# A Barstar-Like Surface and the Minibinder That Faces It

One loop tyrosine on this target meets several of the binder's side chains at once, and much of the interface gathers around it. The target is a bacterial barstar (barnase inhibitor) domain-containing protein.

Target sequence: MENIKIIRDKSDLEGTCYVELSLGKYRGKHWEETSLFFEEETFGFIEMIFERNIPDYDHYSMNDADSESWYKVIAELKELEVLLKSATDFGEIVDKVGFVFGGTRDYFQNHFQLSKEQLQKMVSELAEWAEVNIVKHGHIAILGI

Starting minibinder: GYEEKVRRGETLLRSKIYNRVRLIMESLVEDEDIDVDDLDVDVDVEYDEDEDVFNVNIIVRVGGKVMKEKKSIDVDYIIRDLV

Folding the sequences together gives this model.
């Protein structure tokens, strides 16, 4: 069973296929102490929010995103949080969550209540972290894989 | 057609993953004072026709250690922007 969550400690990383959110613009460094990390499959659930709001976003690139872009991302994360909190079946969320990695759609659907609660918690935590840090740093980079 | 897009997608995916894994590992080995010449990255991408996914195998060799990773990625995610 996959846990849909933010990884906050780089010592918990067990490979290289993690999306990293790094404070500030990208400066050639990876796995920073203050970063957030996501398994690639987990980030896939919300990546369309970033694609819509960050100019020239590329999953395989280092994406510098400024506060204007991040406020739009945060607004959409909060909208998704509200939707996940109220949703009673998969059909209500299927067009709002990204199912781009093999097996993730079926797993989420078959474990809907658990998956939506985990994702709701994750997007809530991400939105809070981003609000605090975008004010302080002006940019938060999305380091793709 | 579809078969050509799959072949192009496979090649593109292999290259992008190789480059990204290499960038991450070069950053990490620099912090640990390990010679980048001792870093070896091997990425294999194979189309699975039955599941319509790309199966990715990554092997990283650095400082006498070997790391292995596997992933499956939907073909549509990769080829959706190819002409």

That tyrosine is the target's Tyr60. In the starting model, the binder's Leu13, Lys16 and Arg20, on its first helix, and Ile78, on its second, all rest against it. Around it lie acidic helix residues (Glu40, Glu41, Glu47, Glu51) and loops containing Thr16, Trp31 and Phe101. The binder's third strand runs along part of this surface.

Nothing here has been tested at the bench: the structures and the binding outcomes are all computed. Each variant is compared with the current lead, the best design so far.

## The second helix and a distant partner

Q: What's the verdict on tyrosine 77 to glycine?

A: Neutral; predicted binding is about the same, so the current lead stays. The binder's Tyr77 hydrogen-bonds to target Glu47 and His59 and leans on His59 and Val100. Glycine has no side chain to do any of this, and Arg20 also leaves Tyr60 and Met62. The contacts don't explain why so large a loss costs nothing.

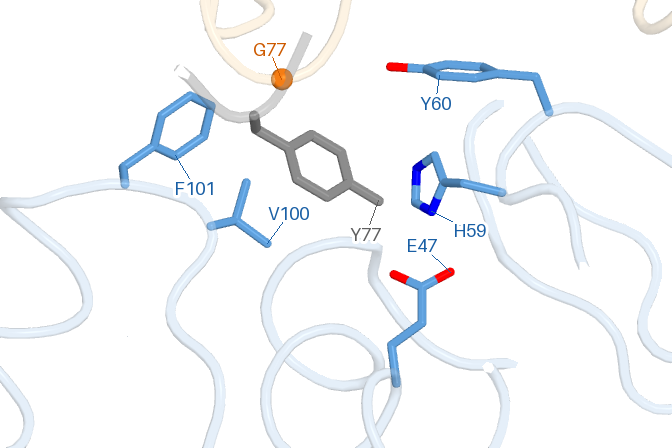
Tyrosine 77 to glycine, with the old side chain in gray, the new one in orange and target residues, including Glu47, His59 and Val100, in blue. Only one of the repeated predictions is pictured each time, with dashes for its possible hydrogen bonds; the discussion ignores those that don't recur across predictions.

Q: Summarise the binding consequence of the tyrosine 77 to histidine variant for the target.

A: Unaltered binding, as modelled, and the lead is kept. Histidine loses tyrosine's hydrogen bonds to Glu47 and His59 but still packs against His59 and Val100, and adds Phe101. That fits its being a smaller aromatic ring, though the ring need not be what keeps binding level.

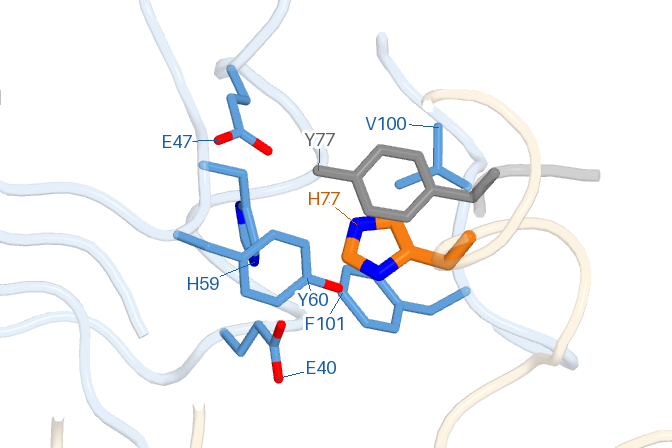
Tyrosine 77 to histidine, shown with target residues including Glu47, His59, Val100 and Phe101.

Q: With respect to the target, does the variant carrying aspartate 31 to proline and isoleucine 78 to serine bind more tightly than the current lead?

A: No, predicted binding is essentially unchanged, and neither mutation is adopted. Asp31, on the first helix, loses its salt bridge with target Lys29; Ile78 loses its packing on Tyr60. Neither replacement makes a steady contact. Perhaps neither residue matters much here, or perhaps one change offsets the other; the pair can't say.

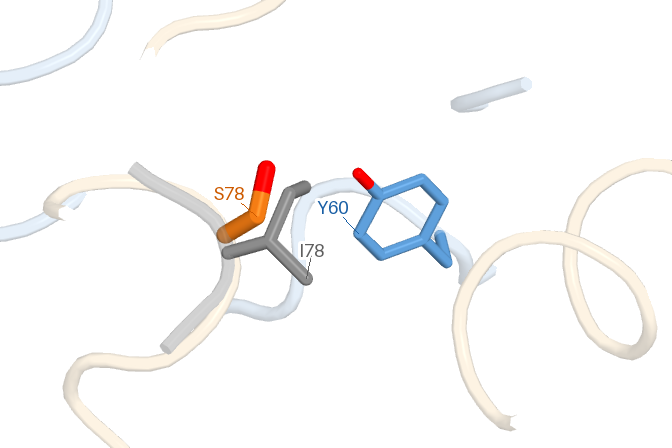
Isoleucine 78 to serine, shown with target Tyr60.

Q: What's the verdict on tyrosine 77 to threonine?

A: Neutral again by prediction, with the lead unchanged. Threonine reaches none of tyrosine's partners, and the binder's Ile73 also loses its contact with Phe101. Arg20 gains a hydrogen bond to the backbone of Thr16. With glycine, histidine and threonine all level, position 77 looks tolerant in this design.

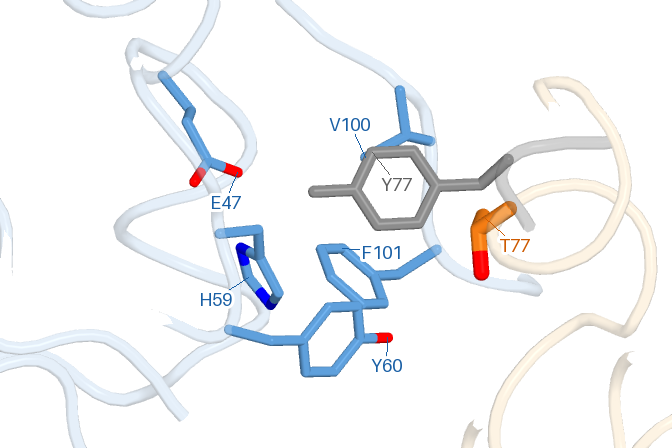
Tyrosine 77 to threonine, shown with target residues including Glu47, His59 and Val100.

## The third strand

Q: Summarise the binding consequence of the methionine 67 to threonine variant for the target.

A: Enhanced binding, the model predicts, and the mutation is carried forward in a new lead. Met67 only grazes target Thr16, and threonine only grazes Glu14 and Gly15. Elsewhere, the binder's Leu23 picks up Met62. Threonine's smaller, more polar side chain may suit this loop better, but such faint contacts don't settle the matter.

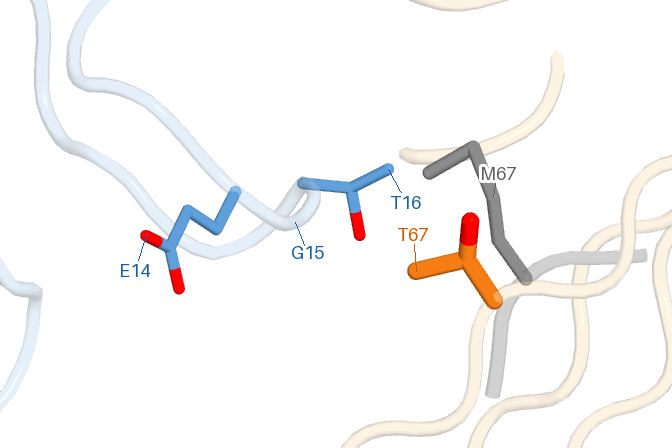
Methionine 67 to threonine, shown with target Glu14, Gly15 and Thr16.

Q: With respect to the target, does the isoleucine 73 to valine variant bind more tightly than the current lead?

A: Yes, far more tightly by prediction, and valine 73 joins the lead. Both side chains pack on Phe101. With valine, Ile17 also settles on Tyr60, and Arg20 gains a hydrogen bond to the backbone of Ile145. Valine is slightly smaller yet still greasy, so it may simply fit better beside the phenylalanine.

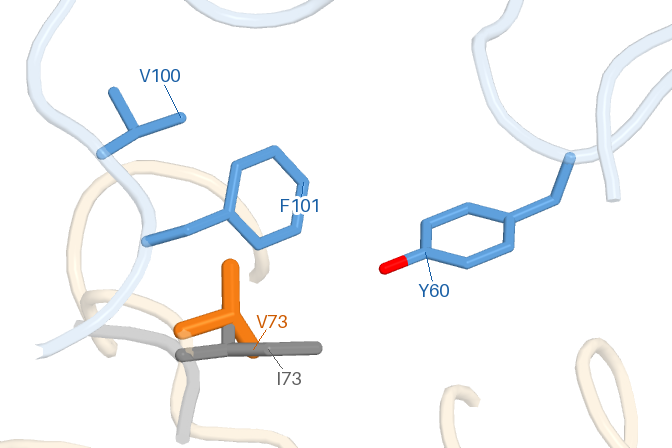
Isoleucine 73 to valine, shown with target Tyr60, Val100 and Phe101.

## Charged residues on the two helices

Q: What's the verdict on lysine 16 to methionine?

A: Unfavourable, with far weaker predicted binding, so lysine stays. Lys16 both lies on Tyr60 and forms a salt bridge with target Asp58. Methionine keeps the tyrosine contact but has no charge to offer the aspartate, which is the likely reason for the loss.

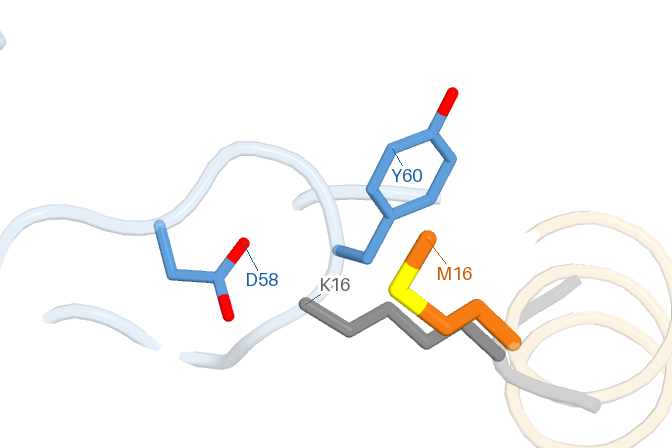
Lysine 16 to methionine, shown with target Asp58 and Tyr60.

Q: Summarise the binding consequence of the arginine 80 to tryptophan variant for the target.

A: Greatly reduced binding, according to the model, and the lead keeps its arginine. Arg80 forms a salt bridge with target Glu51; tryptophan finds no steady partner. Contacts elsewhere go too: Lys71 lets go of Glu41, and Ser72 loses a backbone-to-backbone hydrogen bond with Gly102. Tryptophan's bulk may be what disturbs the fit.

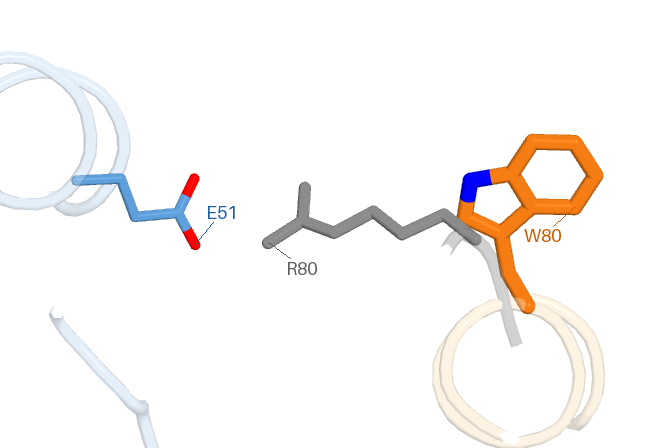
Arginine 80 to tryptophan, shown with target Glu51.

## Leucine 13 and the tyrosine 60 patch

Q: With respect to the target, does the variant with leucine 13 to methionine and valine 73 to proline bind more tightly than the current lead?

A: No; binding is predicted to be far weaker, and both mutations are dropped. In the lead, Leu13 packs on Tyr60 and Val73 on Phe101. The model can't place the variant reliably, so there are no new contacts to read. Proline often disrupts strands and may be the culprit, but the pair doesn't isolate it.

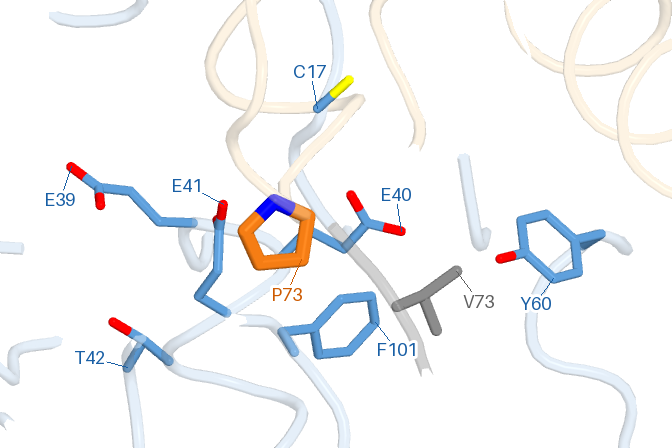
Valine 73 to proline, with the variant laid onto the earlier design's pose, near target residues including Tyr60 and Phe101.

Q: What's the verdict on leucine 13 to tyrosine?

A: Unfavourable, with far weaker predicted binding; leucine remains. Tyrosine still touches Tyr60, but Ile17 and Arg20 leave that residue and Lys16 loses its salt bridge with Asp58. New contacts from Asp74 and Tyr77 don't make up for this. The larger side chain probably crowds its neighbours.

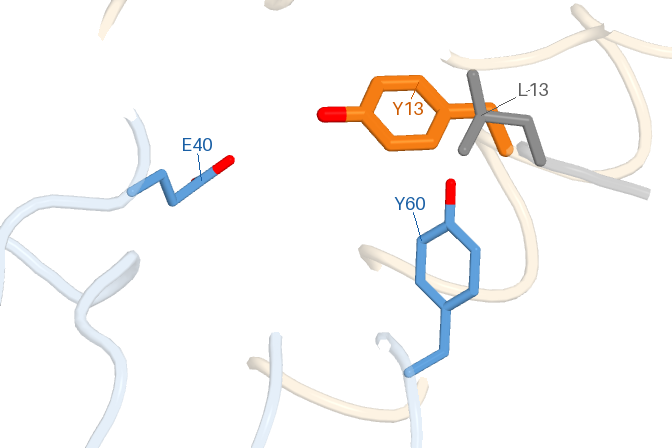
Leucine 13 to tyrosine, shown with target Glu40 and Tyr60.

## Lysine 71 and the polar contacts around it

Q: Summarise the binding consequence of the lysine 71 to tyrosine variant for the target.

A: Greatly reduced binding is expected, and the lead stands. Lys71, on the third strand, packs on target Cys17 and Glu41 and forms a salt bridge with Glu41. Tyrosine keeps only Cys17. Losing a positive charge beside acidic residues is the likely cost.

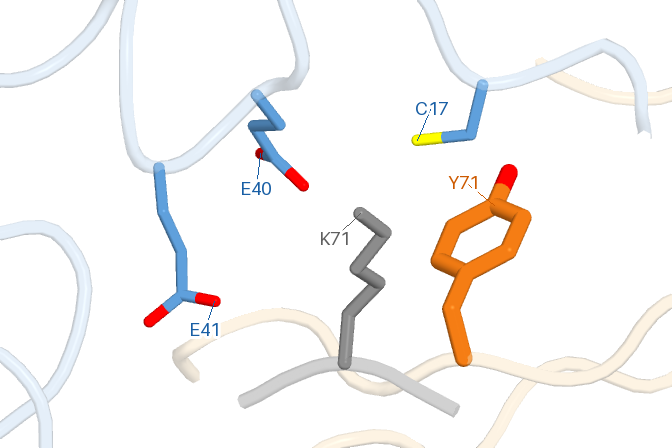
Lysine 71 to tyrosine, shown with target Cys17, Glu40 and Glu41.

Q: With respect to the target, does the variant with arginine 20 to glutamate and isoleucine 24 to leucine bind more tightly than the current lead?

A: No; predicted binding is weaker, and neither mutation is kept. Glutamate 20 still packs on Tyr60, Ser61, Met62 and Ile145 but loses arginine's hydrogen bonds to the backbone of Gly144 and Ile145. Leucine 24 trades Ile145 for Thr16 and Trp31 while holding His30. The lost hydrogen bonds may matter, but the two changes can't be separated.

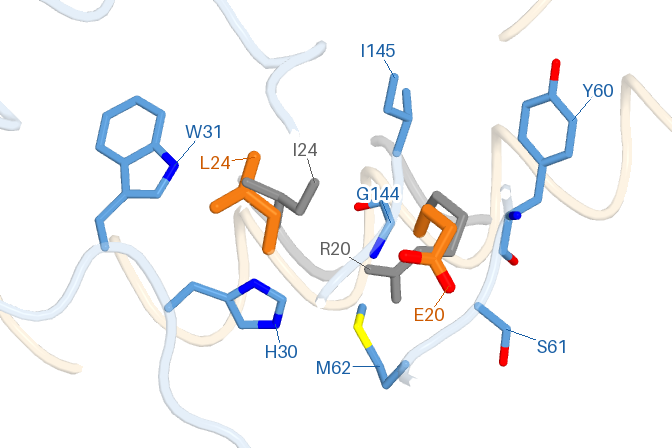
Arginine 20 to glutamate and isoleucine 24 to leucine, shown with target residues including His30, Tyr60, Gly144 and Ile145.

Q: What's the verdict on lysine 71 to histidine?

A: Unfavourable, with far weaker binding predicted, so lysine 71 stays. Histidine keeps Cys17 and gains a hydrogen bond to Glu40, but the salt bridge with Glu41 is gone. Histidine is mostly uncharged at neutral pH, so it probably answers this acidic patch less well than lysine.

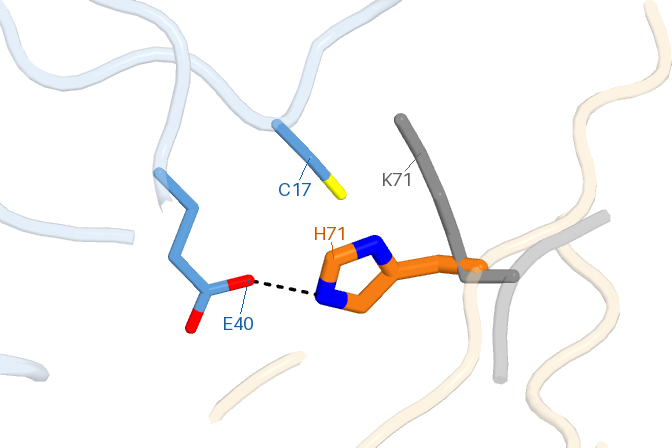
Lysine 71 to histidine, with the old binder laid onto the new pose, shown with target Cys17 and Glu40.

Q: Summarise the binding consequence of the variant with arginine 20 to serine and glutamate 69 to aspartate for the target.

A: Enhanced binding, by prediction, and both mutations enter the new lead. Serine 20 gives up arginine's broad packing but hydrogen-bonds to the backbone of Tyr60 and Ile145. Aspartate 69 keeps its hydrogen bonds to Thr16, side chain and backbone, while dropping the one to the backbone of Cys17. Shorter polar side chains may suit these spots, though the gain can't be assigned to either.

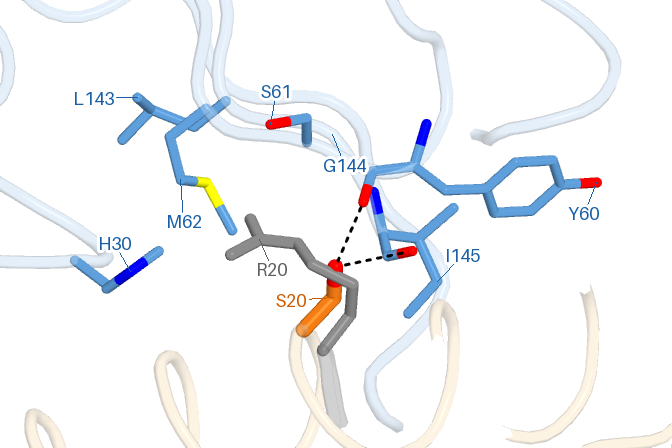
Arginine 20 to serine, shown with target residues including Tyr60, Gly144 and Ile145.

## The strand edge and the second helix

Q: With respect to the target, does the variant with aspartate 74 to valine and tyrosine 77 to lysine bind more tightly than the current lead?

A: No; the prediction is far weaker binding, and the lead is unchanged. Asp74 pairs backbone to backbone with Val100 and packs on it; Tyr77 now hydrogen-bonds to Glu47 and Glu51. The variant has no dependable modelled placement, so the contacts can't show which mutation does the harm.

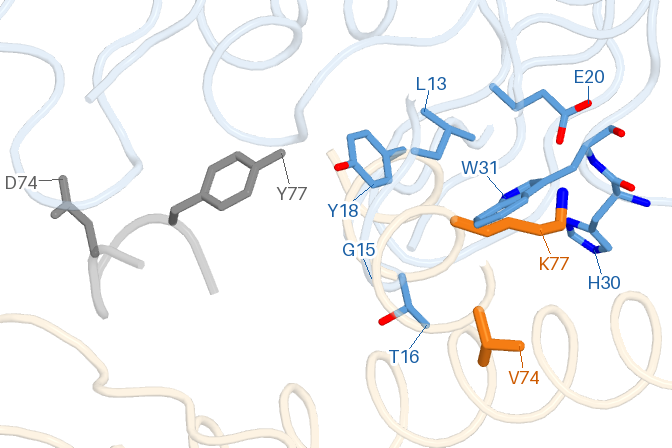
Aspartate 74 to valine and tyrosine 77 to lysine, with the variant laid onto the earlier design's pose, near target residues including Thr16, His30 and Trp31.

Q: What's the verdict on aspartate 31 to glutamate together with serine 72 to phenylalanine?

A: Unfavourable, with far weaker predicted binding; both are rejected. Glutamate 31 loses the salt bridge with Lys29 despite keeping its charge. Phenylalanine 72 packs on Phe101, but the backbone pairing with Gly102 disappears and Lys71 shifts from Glu41 to Glu40. Phenylalanine's bulk is a plausible cause, not an isolated one.

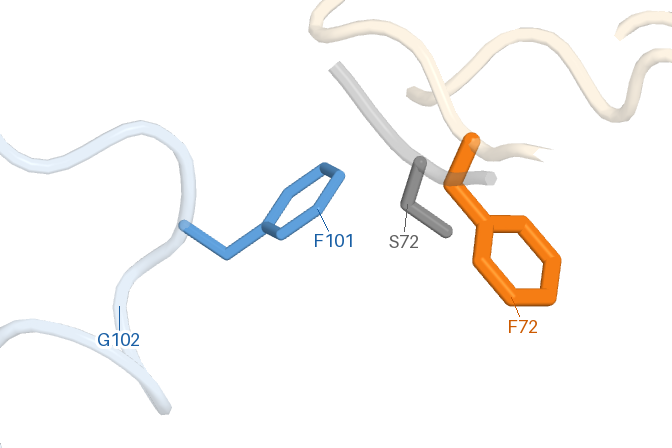
Serine 72 to phenylalanine, shown with target Phe101 and Gly102.

Q: Summarise the binding consequence of the variant with aspartate 69 to tyrosine and isoleucine 78 to phenylalanine for the target.

A: Greatly reduced binding, the model suggests, so neither is adopted. Tyrosine 69 touches more of the Glu14 to Cys17 loop than aspartate does, and phenylalanine 78 still packs on Tyr60. Yet Lys71 leaves Cys17 and Glu41 for Glu40. The added bulk may displace the strand, but the blame can't be divided.

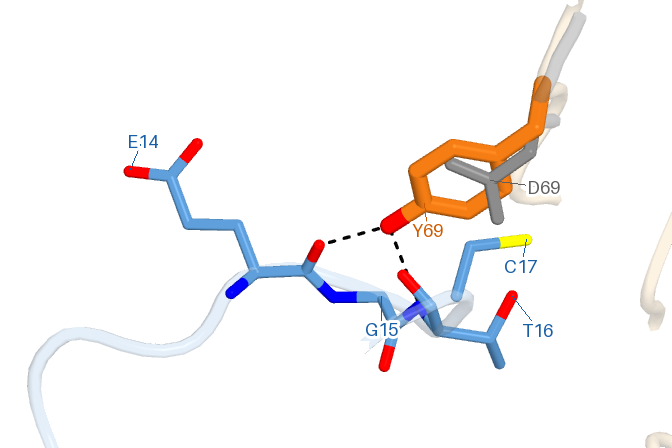
Aspartate 69 to tyrosine, shown with target Glu14, Gly15, Thr16 and Cys17.

Q: With respect to the target, does the arginine 80 to glutamine variant bind more tightly than the current lead?

A: No, predicted binding is essentially unchanged, and arginine stays. Glutamine loses the salt bridge with Glu51 and makes no steady contact instead. Since this smaller polar side chain is tolerated, the charge at position 80 seems dispensable in the model.

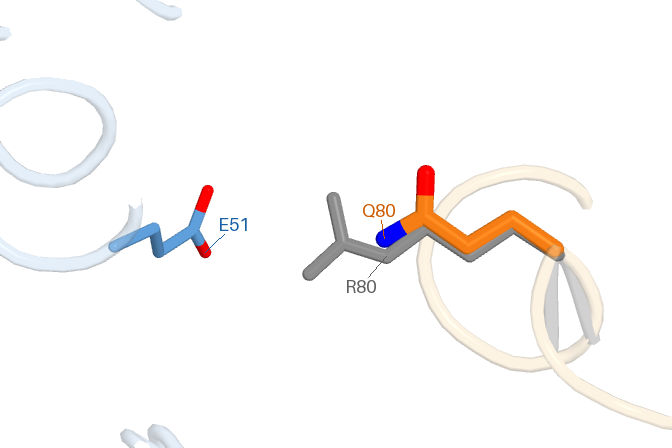
Arginine 80 to glutamine, shown with target Glu51.

## The final design

The best design carries four mutations: methionine 67 to threonine, isoleucine 73 to valine, arginine 20 to serine and glutamate 69 to aspartate. It is predicted to bind far better than the start.

Final minibinder: GYEEKVRRGETLLRSKIYNSVRLIMESLVEDEDIDVDDLDVDVDVEYDEDEDVFNVNIIVRVGGKVTKDKKSVDVDYIIRDLV

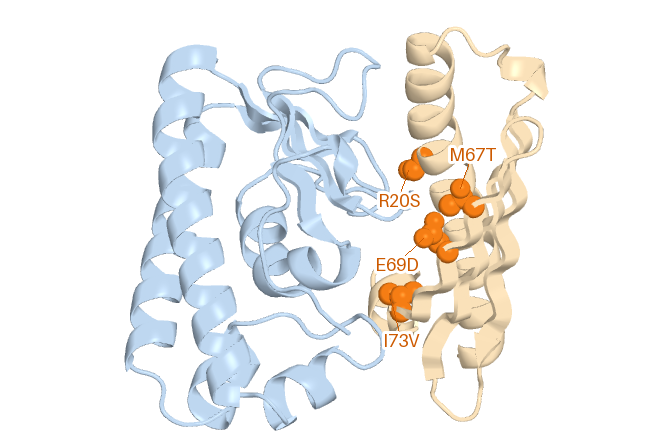
The whole final complex, with the target in pale blue, the binder in pale orange and the side chains that differ from the start as orange spheres.

## What this target wants from a binder

The predictions favor a compact, greasy first helix against Tyr60, with leucine at 13; tyrosine there is costly even though it keeps the contact. They favor lysine at 16, facing Asp58, and lysine at 71, facing Glu41. Neither tyrosine nor histidine replaces lysine 71, so a positive charge near these acids looks valuable.

On the third strand, a modest hydrophobic residue suits position 73 beside Phe101, and valine is preferred to isoleucine. Threonine is favored over methionine at 67. Small polar side chains at 20 and 69 look promising, but they were only tried together. Phenylalanine at 72, tyrosine at 69, valine at 74 and proline at 73 all appear in much weaker variants, each alongside another mutation, so they call for caution rather than a firm rule.

The second helix is more forgiving. Position 77 accepts glycine, histidine or threonine in the starting design, and position 80 accepts glutamine but not tryptophan. The broader lesson is that more contact doesn't guarantee better predicted binding: a bulky side chain can find new partners while its neighbours lose theirs.